# Substitutions in a minibinder against BbsA

This site on BbsA, a subunit of bacterial benzoylsuccinyl-CoA thiolase, posed a problem of mixed chemistry. Its strands presented aromatic and aliphatic side chains, while polar groups and charges of both signs lay beside them. A binder had to cover the nonpolar surface without stripping those neighbours of water and leaving them unpaired.

Target sequence: MSEQKPNKKPEKKPDITFFHPDLLEAPADGRAPYLKGYRCKKCGQLDFPKLSPCPSCWGEEFEVVPLSRRGKLYSFSDNFIGQAGMKTPYSFGYIDLPENLRIFAQLEGAPGSFRCDDEVELTVGTVRDNRDGVPLISYKFRKI

Starting minibinder, 64 residues: QKLASSILPVYDEEEGYYYIKAKVYVENRRLYIDLEFYSEDEDEDEDYFYFRGELNVPPNEALQ

The predicted pose of the binder on its target:
């Protein structure tokens, strides 16, 4: 499956609509994407990602809740020197959302520019390229 | 707050899903985060990497 021999050109932006549909909604009408929280229909506990059965009440039915696109940067780690398989520089951190959820994600922006408690907003973009130069995509957060 | 998610799914439209797993730990009274990158097919060695970095946190939450 991954034994493509032709060189893939990185000239087109990957289509986010194929990204893990249980985690992210990217509306086709150009509205901003959002993460999908899951609320247990039995007890109301909200989680991201979905935890089935519900850890509080063992319910197995959930409703999707669009999560806030803005949060507060709780913690971060900056890397100024590349490692094998990661192009430099890059940053990762934990983001607190108003829904009382903490999300791990890559941070978009210059290492050294982040502070705890910075207001950040959800975006989608390249986390790294694979060895063939093809971008690998996920949700990220950036300062606003 | 709620338990932190420590896995970031990553997607290649042509080759499928990958993960970045995060592990936070204390060493010498400092916080560190280890990041490991895996393909969905764990038998493949492509793209694996390991990174360790110091984790910056608010002062009142450090070293719990």
């Amino acid at each position: 499956m991954s034994e493509q021999k032709p060189n893939k050109k990185p000239e087109k932006k990957p289509d986010i609509t194929f990204f893990h549909p249980d985690l992210l909604e990217a509306p086709a009408d150009g509205r901003a994407p959002y993460l999908k929280g899951y609320r247990c229909k039995k007890c109301g506990q909200l989680d991201f990602p979905k935890l089935s059965p519900c850890p509080s009440c063992w319910g197995e039915e959930f409703e999707v809740v669009p999560l806030s696109r803005r949060g507060k940067l709780y913690s971060f780690s900056d890397n100024f020197i590349g490692q094998a398989g990661m192009k430099t520089p890059y940053s990762f951190g934990y983001i607190d959302l108003p829904e009382n959820l903490r999300i791990f994600a890559q941070l978009e922006g210059a290492p050294g520019s982040f502070r705890c408690d910075d207001e950040v907003e959800l975006t989608v973009g390249t986390v790294r390229d694979n060895r063939d130069g093809v971008p690998l995509i996920s949700y990220k957060f950036r300062k606003i | 707050q709620k338990l932190a998610s420590s896995i970031l799914p990553v997607y290649d439209e042509e080759e499928g899903y990958y993960y970045i797993k995060a592990k936070v730990y204390v060493e010498n009274r400092r916080l560190y985060i280890d990041l490991e990158f895996y393909s969905e097919d764990e038998d493949e060695d492509e793209d694996y990497f390991y990174f360790r970095g110091e984790l910056n946190v608010p002062p009142n939450e450090a070293l719990q």

All structures here were modelled, so every effect on binding is a prediction rather than a measurement. Each variant was built on and compared with the current lead, initially the starting design. Substitutions always refer to the binder.

## p.Lys2Asn, p.Ser5Asn and p.Leu55Gln

These substitutions were predicted to impair binding severely, and the variant could not be placed reliably. Binder Lys2 had formed a salt bridge with target Asp47, Ser5 a backbone hydrogen bond with target Arg102, and Leu55 had rested on target Ser75 and Phe76. Losing the charge or the nonpolar contact may have mattered.

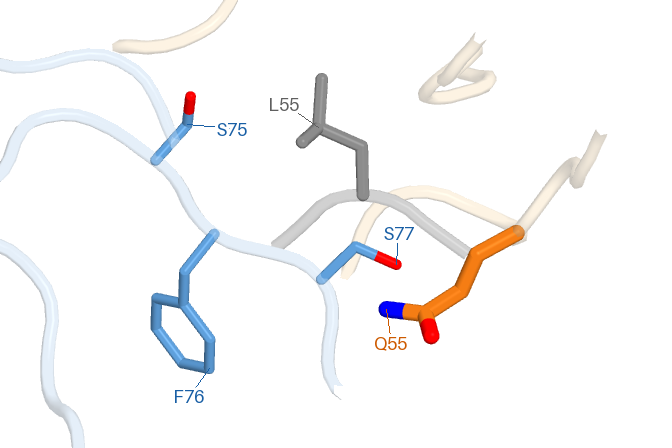
p.Leu55Gln laid onto the earlier pose beside target Ser75, Phe76 and Ser77, with the old side chain gray, the new one orange and target residues blue. Each close-up shows one of several predicted models, with close polar atoms joined by dashes; the text goes by what most predictions agree on, which may be fewer bonds.

## p.Gln1Asn and p.Glu14Asp

With both side chains shortened, the variant ranked lower. Binder Gln1 had hydrogen-bonded to target Asn100, whereas Asn1 found no lasting partner, perhaps for lack of reach. Binder Ala4 also left target Arg102. Neither acid at loop position 14 engaged the target steadily.

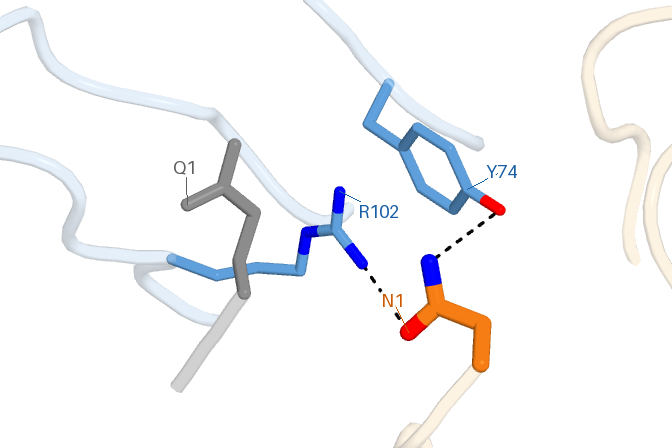
p.Gln1Asn with target Tyr74 and Arg102, the old binder laid onto the new pose.

## p.Lys2Phe and p.Ser5Asp

Predicted affinity decreased sharply with this pair, and no dependable binding geometry emerged. Phenylalanine could not replace the salt bridge from binder Lys2 to target Asp47. Binder Ser5 had bonded to target Arg102 through its backbone, so any harm from aspartate may have been indirect.

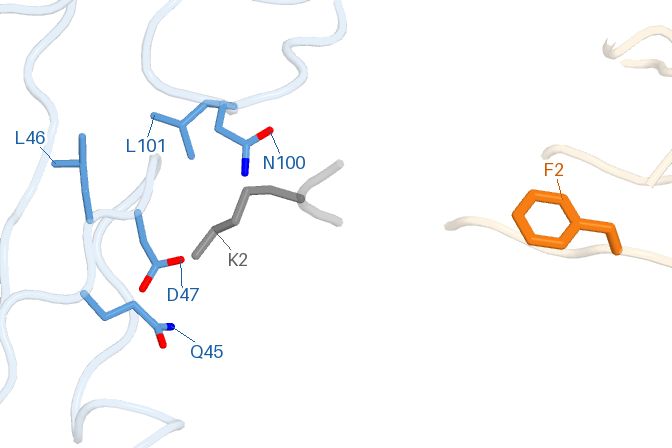
p.Lys2Phe overlaid on the earlier pose, near target Leu46, Asp47 and Leu101.

## p.Leu3Ser and p.Pro9Glu

The predicted effect was strongly negative, leaving the binder's position uncertain. Binder Leu3 had only grazed target Arg102, but Pro9, in the first strand, had lain against target Leu23 and Tyr139. A charged glutamate plausibly suited that largely nonpolar patch poorly.

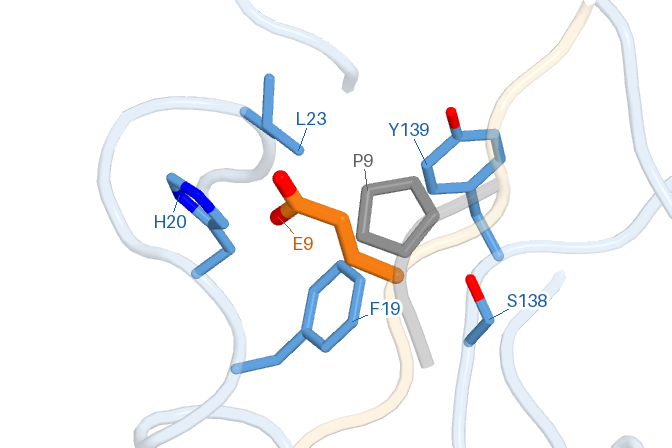
p.Pro9Glu overlaid on the earlier pose, near target Leu23, Ser138 and Tyr139.

## p.Ser6Met and p.Tyr18His

This variant was expected to be a much weaker binder and yielded no convincing complex. Methionine lacked the hydroxyl of binder Ser6, which had hydrogen-bonded to target Tyr94. In the second strand, histidine offered a smaller, more polar ring where Tyr18 had covered target Leu136. Either change could have contributed.

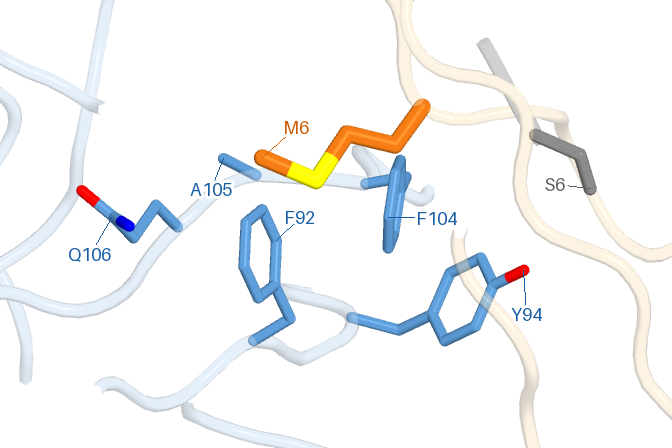
p.Ser6Met overlaid on the earlier pose, near target Phe92, Tyr94 and Phe104.

## p.Tyr11Glu and p.Phe51Leu

Replacing these aromatic residues gave a variant that ranked far lower, with no reliable placement. Binder Tyr11 had leaned on target Phe18 and Phe19, and Phe51, in the fourth strand, on target Asn79, Gln83 and Tyr90. Putting an acid beside target rings seemed the harsher change, although it was not tested alone.

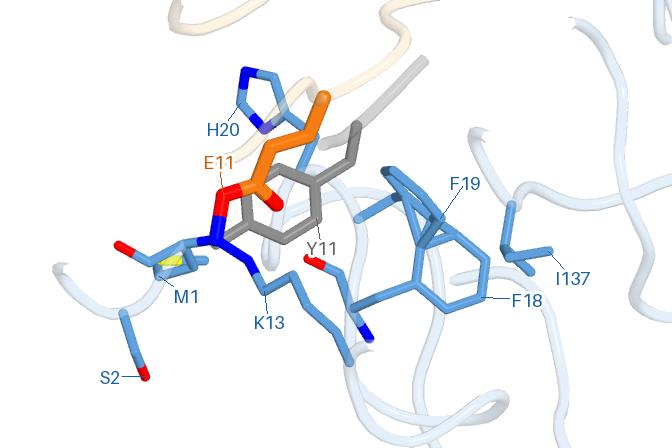
p.Tyr11Glu with target Phe18, Phe19, His20 and Ile137.

## p.Glu14Asp and p.Gly53Thr

This pair was predicted to improve binding, and the variant became the current lead. Binder Asp14 had no steady partner, and Thr53, in the fourth strand, only brushed target Ser77 and Asn79, so direct contacts did not explain the gain.

The binder did shift. Its Asp12 reached target Asn130, Glu15 formed a salt bridge with target Arg131, and Tyr18 met target Arg128, while binder Leu8 and Pro9 lost contacts with target Ser138. The benefit may have come from this reseating.

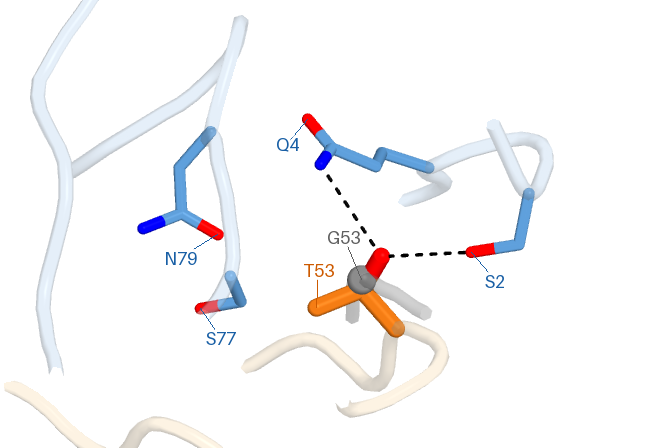
p.Gly53Thr with target Ser77 and Asn79.

## p.Tyr19Leu, p.Tyr48Ser and p.Phe51Gln

Together these caused a large decrease in predicted affinity. Binder Phe51 had sat against target Asn79 and Ile81, whereas Gln51 hydrogen-bonded to the backbone of target Ile81. The binder moved and surrendered its newly gained contacts with target Arg128, Asn130 and Arg131. The replaced tyrosines had made little or no target contact but may have supported the binder's fold.

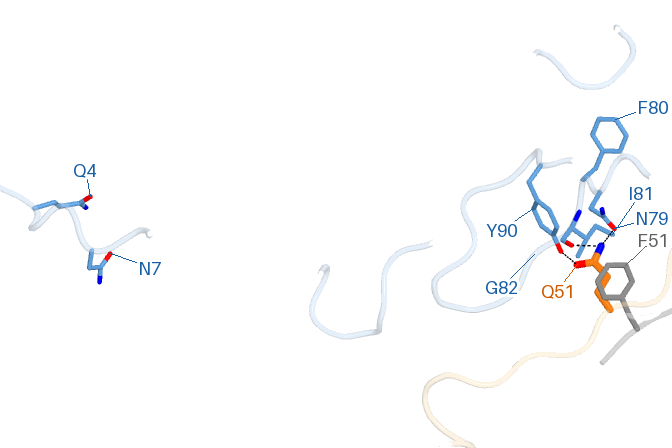
p.Phe51Gln with target Asn79, Ile81 and Tyr90.

## p.Lys2Glu, p.Phe49Ser and p.Tyr50Asn

The variant ranked far lower than the current lead. Binder Phe49, in the fourth strand, had covered target Gly82 and Gln83, while Ser49 scarcely reached the latter. Binder Lys2 was by now peripheral, and neither Glu2 nor Asn50 held a target contact. Losing the Phe49 ring possibly encouraged the accompanying shift, which took binder Ile20 off target Phe104.

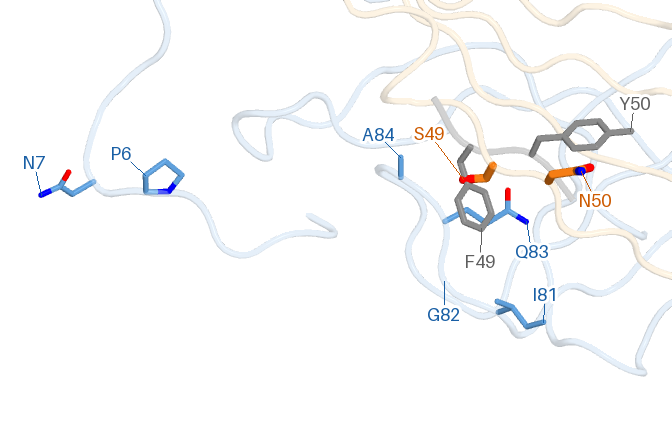
p.Phe49Ser and p.Tyr50Asn with target Ile81, Gly82 and Gln83.

## p.Tyr17Met and p.Leu55Ser

A much weaker binder was expected from these substitutions, and its orientation was unresolved. Binder Tyr17 had no stable target contact in the current lead, whereas Leu55 still lay on target Ser75 and Phe76. As with glutamine earlier, a polar residue at 55 may have sacrificed useful packing.

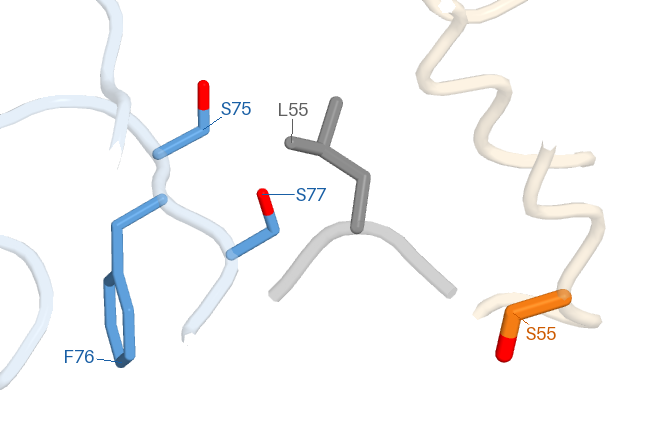
p.Leu55Ser overlaid on the earlier pose, near target Ser75, Phe76 and Ser77.

## p.Tyr19Val and p.Glu54Val

Introducing these valines had a strongly negative predicted effect, with no trustworthy complex. Binder Tyr19 had lacked a steady target partner, and Glu54 had only skimmed target Phe76 and Ser77. These contacts did not account for so large a loss.

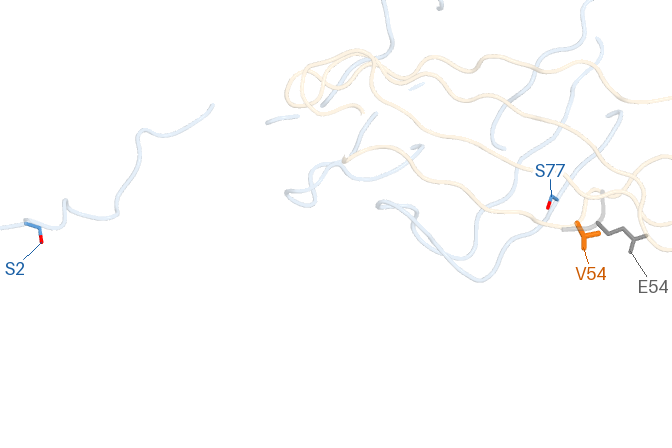
p.Glu54Val with target Ser2 and Ser77.

## p.Tyr19Val and p.Tyr48Leu

This combination was predicted to impair binding greatly, and the binder found no well-defined seat. Its Tyr48 had made only glancing contact with target Gln83. Every variant that removed binder Tyr19 had fared badly, suggesting a role within the binder's sheet, though each carried other changes.

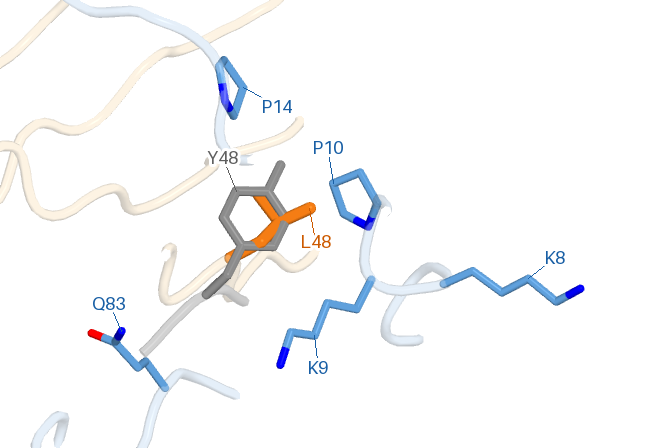
p.Tyr48Leu overlaid on the earlier pose, near target Pro10, Pro14 and Gln83.

## p.Gln1Met and p.Tyr38Phe

Predicted affinity decreased. Binder Met1 kept contact with target Asp96 and Asn100 and spread onto target Leu101 and Arg102, but lost the glutamine's hydrogen bond to the backbone of target Leu97. Binder Phe38 gave up a faint contact with target Gln83. Elsewhere, binder Asp12 left target Asn130 and Glu15 lost its salt bridge to target Arg131, which may have outweighed the added packing.

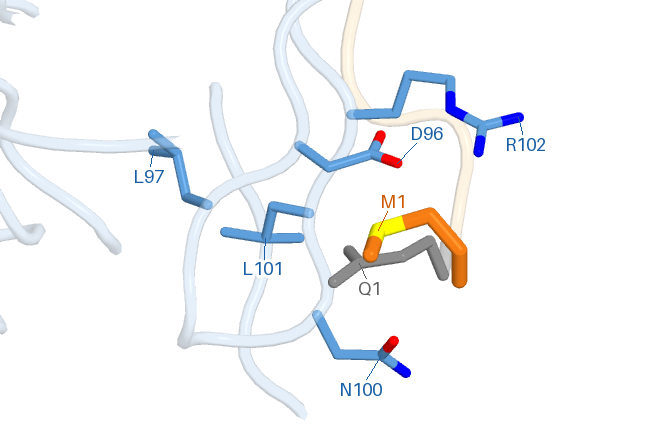
p.Gln1Met with target Asp96, Leu97, Asn100, Leu101 and Arg102.

## p.Leu31Met, p.Phe51Leu and p.Asn56Gln

This variant ranked higher, and all three substitutions were carried forward. Binder Leu51 stayed on target Asn79 but no longer covered target Ile81. Binder Gln56 kept the backbone pairing and packing with target Phe76, without the asparagine's additional hydrogen bond, and position 31 remained outside the interface.

Binder Phe37 gained contact with target Phe92 as binder Leu8 lost it, so the contacts offered no clear explanation. Leucine was evidently tolerated at 51 here, which cast more suspicion on p.Tyr11Glu in their earlier pairing.

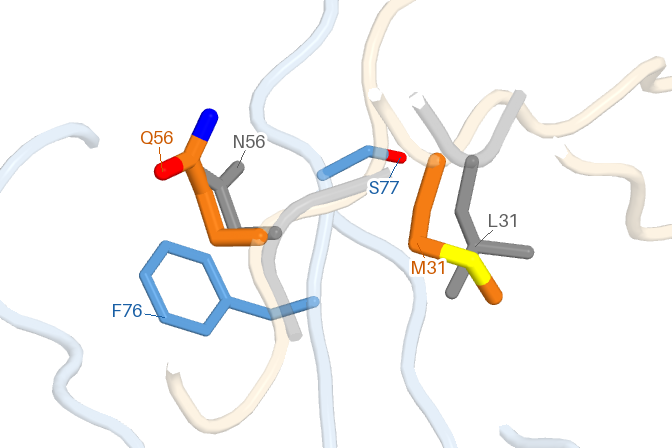
p.Asn56Gln and p.Leu31Met with target Phe76 and Ser77.

## p.Gln1Ser, p.Phe37Met and p.Pro58Trp

The predicted effect was large and negative, and the complex could not be modelled with confidence. Binder Gln1 had been marginal, but Phe37, in the third strand, had nestled among target Met86, Tyr90 and Phe92, and Pro58 against target Tyr74 and Cys116. Methionine may have fitted that aromatic cluster less well, or bulky tryptophan may have distorted the loop.

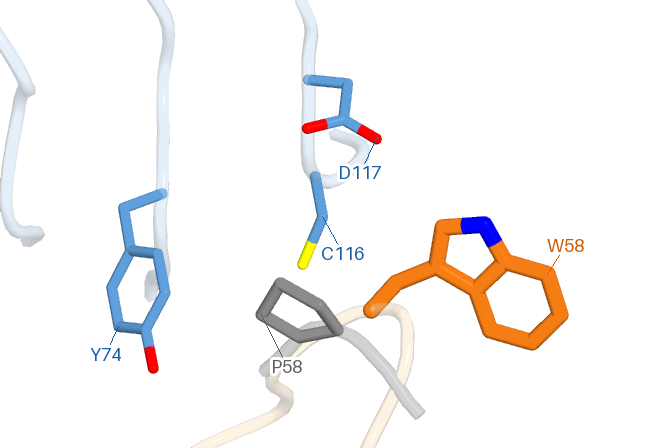
p.Pro58Trp overlaid on the earlier pose, near target Tyr74, Cys116 and Asp117.

## p.Asp12Phe and p.Pro58Leu

With this pair, predicted affinity decreased steeply. Binder Phe12 lay against target Val134 and Leu136 but could not make the aspartate's hydrogen bond to target Asn130. Binder Leu58 retained target Cys116 and lost target Tyr74. The binder also moved, drawing its Glu15 away from target Asn130 and Arg131. The added nonpolar contact apparently did not compensate.

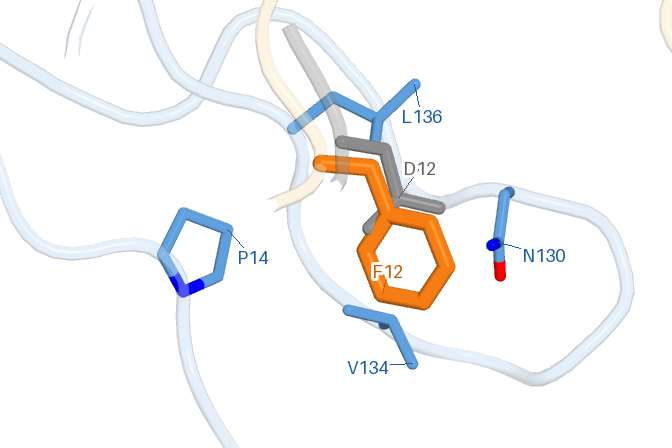
p.Asp12Phe with target Asn130, Val134 and Leu136.

## p.Ile7Lys, p.Val10Tyr and p.Ile20Phe

These strand substitutions were expected to make a weaker binder. Binder Lys7 lost the isoleucine's contact with target Phe18, and Tyr10 lost the valine's contacts with target Val127 and Leu136. Binder Phe20 kept target Phe104 but not target Phe92. The larger rings may have forced the accompanying shift, which brought binder Ile33 onto those target phenylalanines.

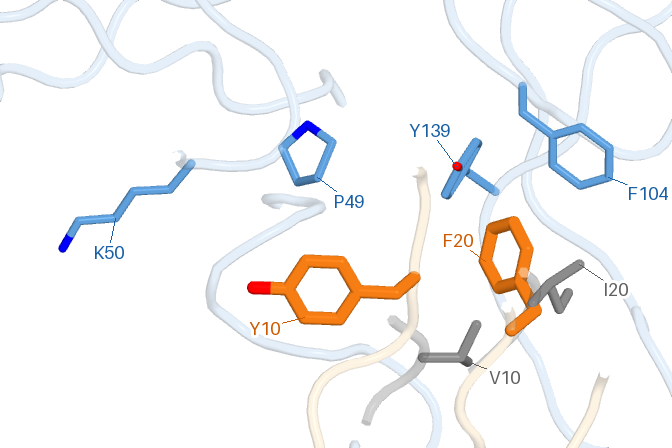
p.Val10Tyr and p.Ile20Phe with target Phe104 and Tyr139, the old binder laid onto the new pose.

## p.Val10Leu and p.Glu15Lys

Predicted affinity increased, making this variant the current lead. Binder Leu10 retained target Val127 and Leu136 and also reached target Arg128. In the second strand, binder Glu15 had sat near the like charge of target Asp132, and Lys15 turned that pairing into a salt bridge.

The lysine was itself close to positive target Arg131, but binder Asp41 and Glu44 gained salt bridges to that arginine. Both fuller packing and better charge matching could have helped.

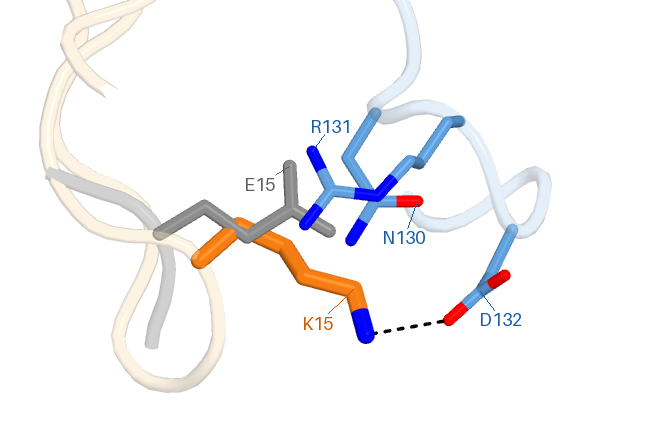
p.Glu15Lys with target Asn130, Arg131 and Asp132.

## p.Gln56Tyr and p.Val57Leu

These loop substitutions were predicted to impair binding. Local contacts did not show why: binder Tyr56 preserved the backbone bond and packing with target Phe76, and Leu57 settled on target Tyr74, which valine had hardly reached. The cost may have arisen further away, where binder Asp12 lost its hydrogen bond to target Asn130 and Gln1 left target Asn100.

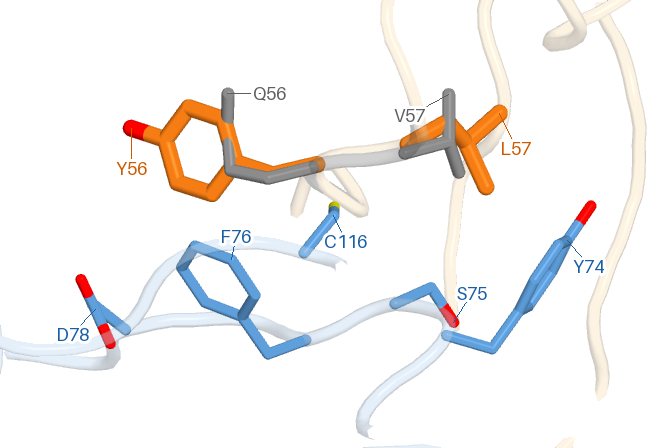
p.Gln56Tyr and p.Val57Leu with target Tyr74, Ser75, Phe76 and Cys116.

## The resulting design

The overall best design carried p.Val10Leu, p.Glu14Asp, p.Glu15Lys, p.Leu31Met, p.Phe51Leu, p.Gly53Thr and p.Asn56Gln. It ranked far higher than the start, and its interface was modelled with confidence.

Final sequence: QKLASSILPLYDEDKGYYYIKAKVYVENRRMYIDLEFYSEDEDEDEDYFYLRTELQVPPNEALQ

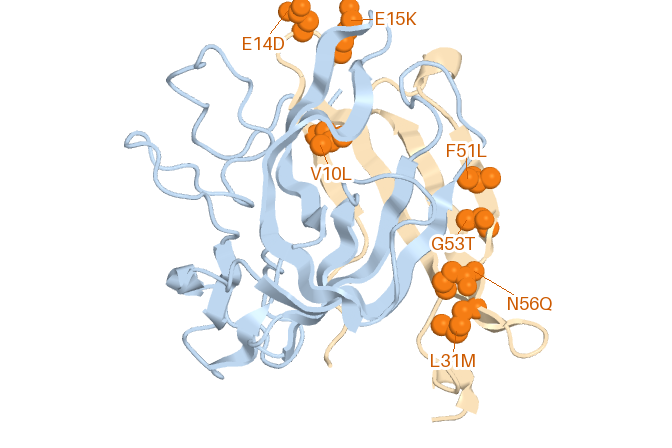
The whole final complex, with the target pale blue, the binder pale orange and side chains that differ from the start as orange spheres.

## What the predictions favored at this site

No substitution was tested alone, so these preferences were inferred. The predictions favored a nonpolar binder face, with Leu8, Ile20, Ala22 and Leu35 around target Phe104, an aromatic Phe37 beside target Tyr90 and Phe92, and Pro9 against target Leu23. Binder position 10 suited an aliphatic residue over target Val127 and Leu136. Further along, binder Phe49 covered target Ile81 to Gln83, Leu55 and the backbone of residue 56 held target Phe76, and compact Pro58 met target Tyr74.

Around the target loop from Asn130 to Asp132, they favored polar partners: binder Asp12 for target Asn130, Tyr18 and acids at 41, 44 and 47 for target Arg131, and Lys15 for target Asp132. Binder Ser6 supplied a small hydrogen-bonding partner for target Tyr94.

The predictions disfavored variants with acids at binder positions 9 or 11, polar replacements at 49, 51 or 55, aromatic rings at 10, 12 or 20, or larger residues at 58. They also argued for keeping binder Tyr19, despite its lack of steady contact with the target.